# Mutating a nanobody against an actinomycete SnoaL-like protein

The target is a SnoaL-like domain-containing protein from Actinomycetes.

Target sequence: MSAAEVFAQVDRLDPDAMSALLAEDATMVFGNGDPLVGREAILAGNIAFLGYVKGLRHEIRREWTVGDTTVAETDVTYTRRDDKQVTVPAVSIWRVGGDGLITDFRVFYDPAPVFAP

Starting nanobody, numbered sequentially like the target: QVQLQESGGGLVQAGGSLRLSCAASERTFDIVQLGWFRQGPGKEREFAAAINLLGELTYYADSVKGRFTISRDNDKNTVYLQMNSLKPDDTAVYYCAALFFIPRPGGGQIIMKLYWGQGTQVTVSS

Predicted structure:
Amino acid sequence: MSAAEVFAQVDRLDPDAMSALLAEDATMVFGNGDPLVGREAILAGNIAFLGYVKGLRHEIRREWTVGDTTVAETDVTYTRRDDKQVTVPAVSIWRVGGDGLITDFRVFYDPAPVFAP
Amino acid sequence: QVQLQESGGGLVQAGGSLRLSCAASERTFDIVQLGWFRQGPGKEREFAAAINLLGELTYYADSVKGRFTISRDNDKNTVYLQMNSLKPDDTAVYYCAALFFIPRPGGGQIIMKLYWGQGTQVTVSS
């Protein structure tokens, strides 16, 4: 699953689209946060994030795939509820299991500008 | 510690309606979302509906959109799921879920915590 395919679904801000990417026991870690463990926890976290943003867009700068692991260097633009746009650099790393679903997803970034007053 | 109390499940004929409720024990400034997930026989738990308490935004899975309505009672920390036009495929255990955001000491990161209720059975007969 390419970075373009993953982010096309992620950028939809749609729980069903997100759920379709994930293994049942998937984990997701954003920045310095604790792991979200299980598909249900990940979806709940993403839905809660919609209270802070109403738009999301990844622009892929570079991408590498080695075995089951993909690394994507991106610029991520968030549209906040106040219509301000915030762009931050982010590196996303994920692994895909034998069934083609994501088992681990890690984002390295500084989200502070998204949550600023 | 958050306690979630679900109620309102039961047996209903296809085409009928049920209203589920979920009362959170406490602390609305700590709870940023209440929602519903469901698990049908032999199926994985799936998202159904959620309401974001910070912005009063509602979200629905495509499978329930137009038939289910999520709402809340600000005075009671209670969330309701009105389920109309019920189908046999809606038969499931419905779980309330609460999400909290907790500031992380020493950093600007928000820690997300997720709590589940015990579930309430909804059975839709043909």

All structures and binding outcomes here are computational predictions, untested by experiment.

## CDR2 and the base of CDR3

Grafting L57G/L114Q onto the starting binder, our first baseline, loosens its predicted grip. In CDR2, L57 only grazes target L50 and R81, while L114 in CDR3 rests against target A41 and A44. The variant has no reliable pose. A polar glutamine may suit those alanines poorly, but the mutations cannot be separated.

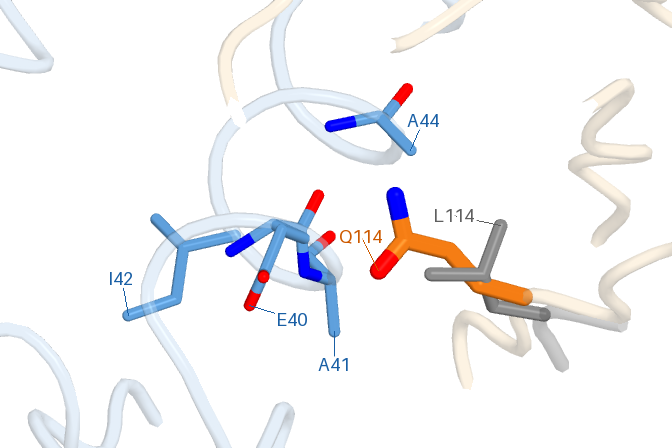
L114Q laid onto the baseline pose near target A41 and A44, with the old side chain gray, the new one orange and target residues blue. These views use one predicted model apiece and draw its polar contacts as dashes; the text goes by what most predictions agree on, which may be fewer bonds.

After Y59I/L114F, the binder is predicted to bind more loosely. Y59 in CDR2 had been lying against I47 and L50 of the target's 40–52 helix, and again no dependable pose emerges. Both replacements are hydrophobic, so shape may matter as much as greasiness.

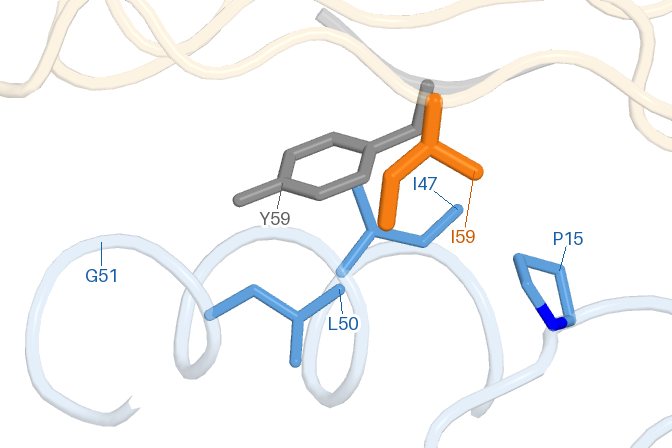
Y59I laid onto the baseline pose near target P15, I47 and L50.

With L99M/M112F, both in CDR3, predicted binding improves. L99 reached only target A48, whereas methionine spans A44, I47 and A48. F112 keeps target L36 and G45, gives up F30 and adds A44 and A48. Small helix residues plausibly leave room for broad nonpolar side chains to lie close. Binder Q33 loses its hydrogen bonds to the backbone of A44 and A48, but Y59 gains one to target R81. This pair becomes the baseline.

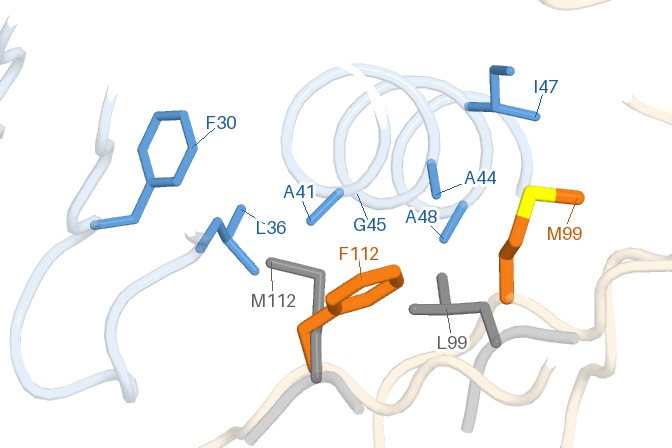
M112F and L99M among target F30, L36, A44, G45, I47 and A48.

L57A appears beneficial to predicted binding and is carried forward. In the baseline, the leucine leans on target R81, which alanine scarcely reaches. Less bulk beside that charged loop residue may help, though no new contact explains the gain.

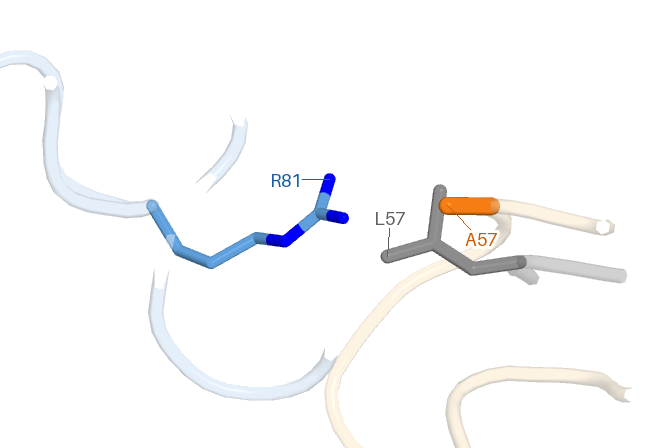
L57A beside target R81.

## CDR3 and its neighbors along the helix

Introducing F101M into the baseline's CDR3 greatly loosens its predicted grip. F101 nestles among target A48, F49, Y52 and F115, and its backbone hydrogen-bonds to Y52. Methionine retains only a packing contact with Y52, and the pose shifts. Its flexible chain may fail to hold the loop in place.

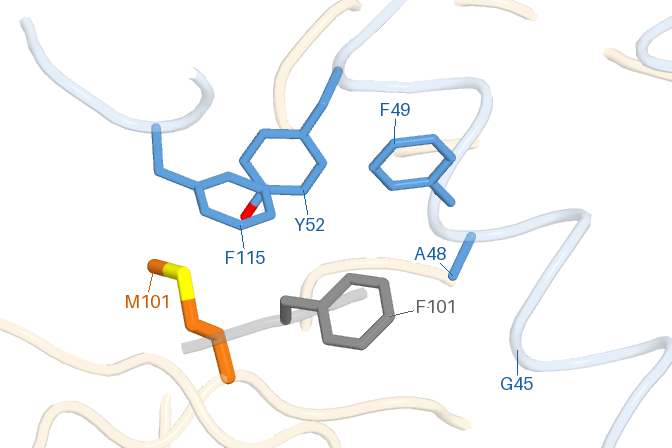
F101M near target A48, F49, Y52 and F115.

After F101L, the binder is expected to bind about as before, so the baseline keeps F101. Leucine preserves the phenylalanine's contacts, including the backbone hydrogen bond to target Y52. An aromatic ring therefore seems dispensable here.

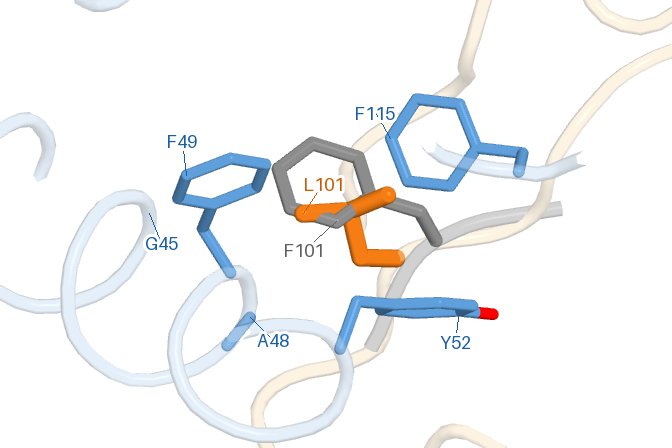
F101L near target A48, F49, Y52 and F115.

With Y59E/Q109T/F112T, predicted binding weakens sharply and no credible pose remains. In the baseline, Y59 hydrogen-bonds to target R81 and the L50 backbone, CDR3's Q109 bonds to the target N32 backbone, and F112 covers the helix. Losing two aromatic surfaces may be costly, but no single mutation can be blamed.

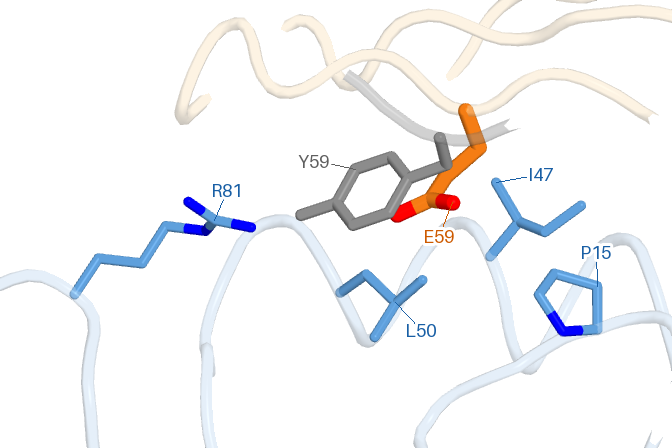
Y59E near target P15, I47, L50 and R81.

V32Y/G107A appears detrimental to modelled binding. V32 in CDR1 fits against target G51 and Y52, while tyrosine finds no stable contact, perhaps because it is too large. A107 in CDR3 gains a backbone hydrogen bond to target N32, but binder Q33 loses its bond to the I47 backbone. The pair is dropped.

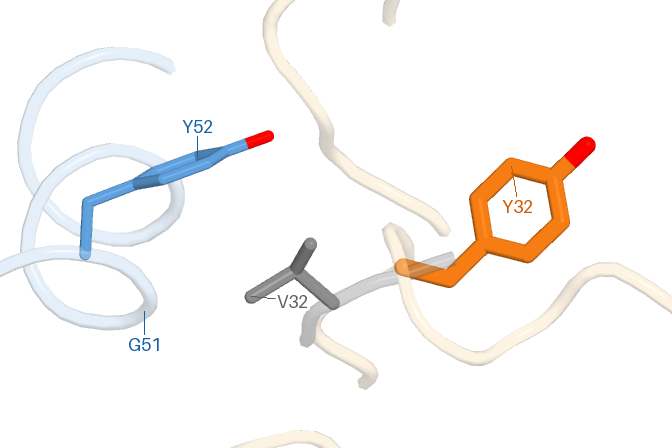
V32Y near target G51 and Y52.

Adding A57G/F100L to the baseline loosens its predicted grip severely, leaving no trustworthy pose. A57 only brushes target R81, as CDR3's F100 does A48 and Y52, so contacts explain little. These residues may instead support the binder's own loop shapes.

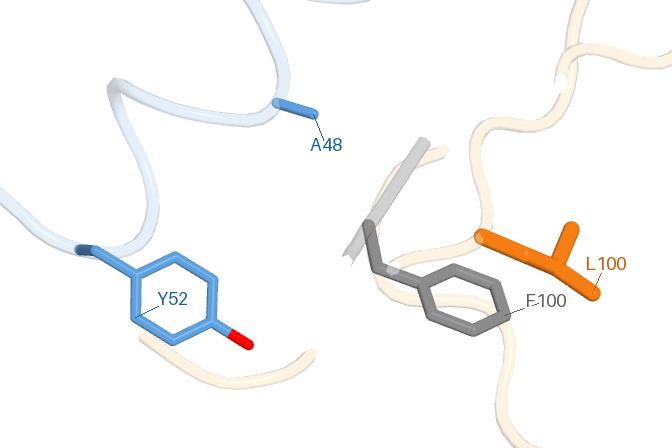
F100L near target A48 and Y52.

## The middle of CDR3 and the surrounding contacts

After I110N, the binder is predicted to bind far more loosely. I110 in CDR3 sits against F115, near the target's C-terminus, and with asparagine the complex cannot be modelled confidently. This lone mutation suggests that the target's ring needs a nonpolar partner, and that an amide of similar size will not do.

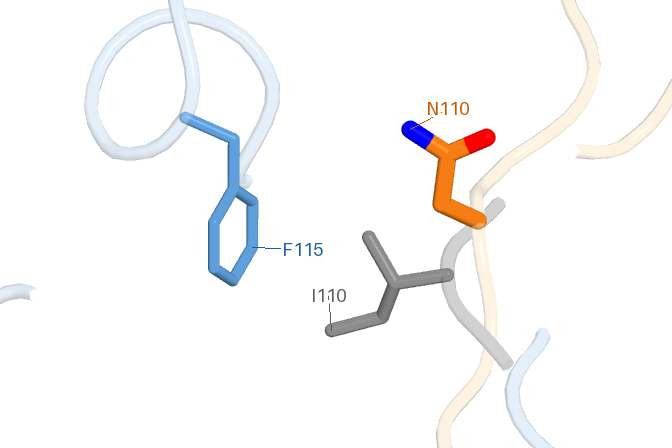
I110N beside target F115.

With P103Y/Q109R in CDR3, predicted binding improves. Proline had no steady partner, but tyrosine lies across target A112 and F115, and binder I110 now also reaches P111. R109 loses the glutamine's hydrogen bond and only skims target N32. Wider coverage of the C-terminal hydrophobic patch is the likelier explanation, although neither mutation is tested alone. Both enter the baseline.

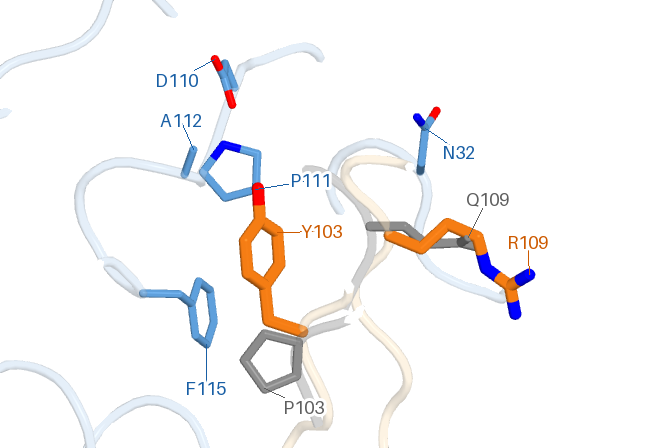
Q109R and P103Y near target N32, P111, A112 and F115.

Y103K/F112I appears strongly detrimental to predicted binding, and no convincing pose is found. It removes the binder's rings from both the target's A112/F115 patch and its L36/A44/G45/A48 surface. A charged lysine and a shorter, branched isoleucine may each be poor substitutes.

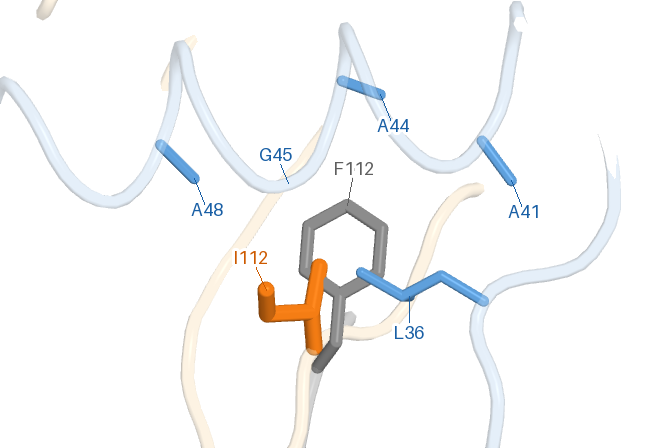
F112I near target L36, A44, G45 and A48.

Grafting G107R onto the baseline leaves its predicted grip essentially unchanged, and glycine stays. A fleeting contact with target N32 becomes a backbone hydrogen bond, as with alanine earlier. That bond does not use the side chain, and the added charge seems to contribute little.

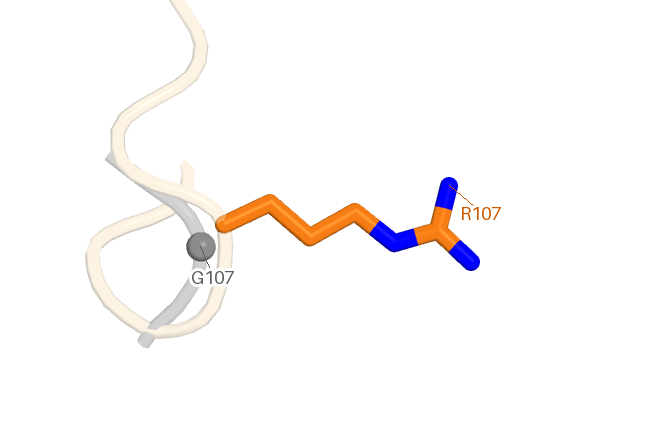
G107R, with no target residue close enough to be drawn.

After A57L/I110P/F112L, the binder is expected to bind much more loosely, and its placement becomes uncertain. Leucine returns to position 57 near target R81, undoing an earlier gain. Proline replaces I110 against target P111 and F115 and may distort CDR3, while leucine offers the helix less surface than F112. Any of these could contribute.

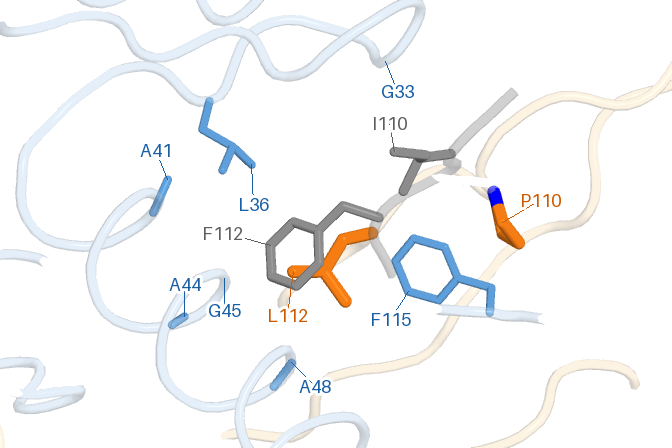
F112L and I110P near target L36, A44, G45, A48 and F115.

## CDR1, CDR2 and CDR3 around the helix end

With Q33S/F101A/G107T, predicted binding improves, giving a new baseline. In CDR1, serine keeps Q33's hydrogen bond to the target I47 backbone while shedding contacts with A48 and G51. A101 gives up packing against target G45, F49, Y52 and F115, but keeps A48 and the backbone bond to Y52, both of which leucine kept and methionine lost. T107 bonds to target N32 through its backbone. Binder A50 now meets target I47, and Y59 meets P15. Smaller side chains may let the binder settle differently on the helix, though the credit belongs to the trio.

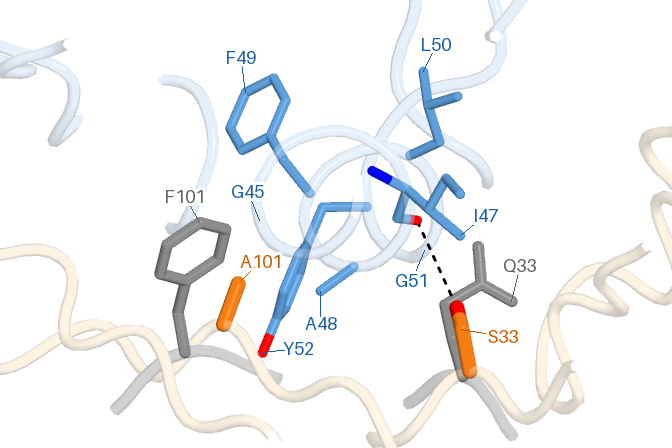
F101A and Q33S near target I47, A48, F49, G51 and Y52.

Y59N/F100M/Y103P appears highly detrimental to predicted binding and is discarded. Y59 rests on target P15 and L50, whereas asparagine makes only glancing contact with them and L13. Position 100 remains marginal beside target A48. P103 keeps target F115 but trades A112 for Y52. Losing the tyrosines' surface is a plausible cause, though F100 may also matter.

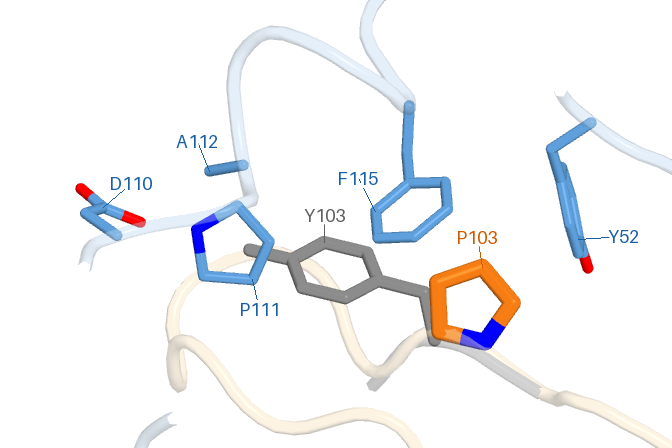
Y103P near target Y52, A112 and F115.

## The interface as a whole

The best design comes from round 15 and carries Q33S/L57A/L99M/F101A/P103Y/G107T/Q109R/M112F. Its interface is modelled confidently, and it is predicted to bind far better than the starting nanobody.

Final sequence: QVQLQESGGGLVQAGGSLRLSCAASERTFDIVSLGWFRQGPGKEREFAAAINLLGEATYYADSVKGRFTISRDNDKNTVYLQMNSLKPDDTAVYYCAAMFAIYRPGTGRIIFKLYWGQGTQVTVSS

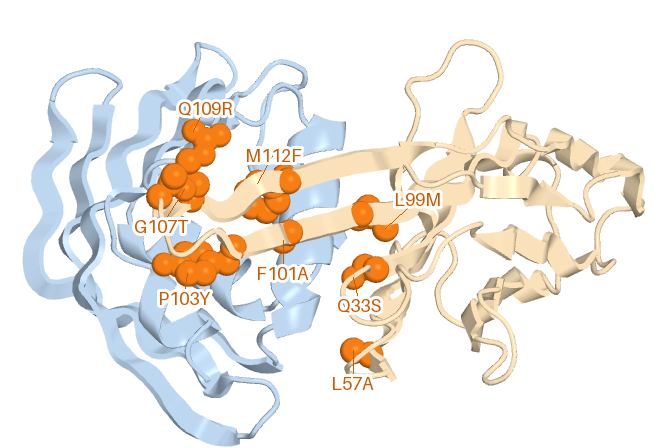
The final complex, with the target pale blue, the binder pale orange and side chains that differ from the start as orange spheres.

The predictions favor nonpolar coverage of the target's 40–52 helix and the surface beside it. Binder M99 and L114 meet target A44, F47 and A50 meet I47, Y59 covers P15 and L50, and F112 covers F30, L36 and G45. The target's C-terminal patch around F115 favors hydrophobic I110, the clearest single requirement, with aromatic Y103 alongside.

Small residues suffice elsewhere: alanine at binder position 57, serine at 33 to bond with the target I47 backbone, and alanine at 101, whose backbone bonds to Y52. At the edges, binder R45, K65 and R109 form salt bridges with target E40, D14 and D34, although their individual value is untested.

The predictions argue most directly against asparagine at 110, methionine at 101 and leucine at 57. Replacing Y59, F100, Y103, F112 or L114, enlarging V32, or putting glycine at 57 also looks risky, but that evidence comes only from combined mutations.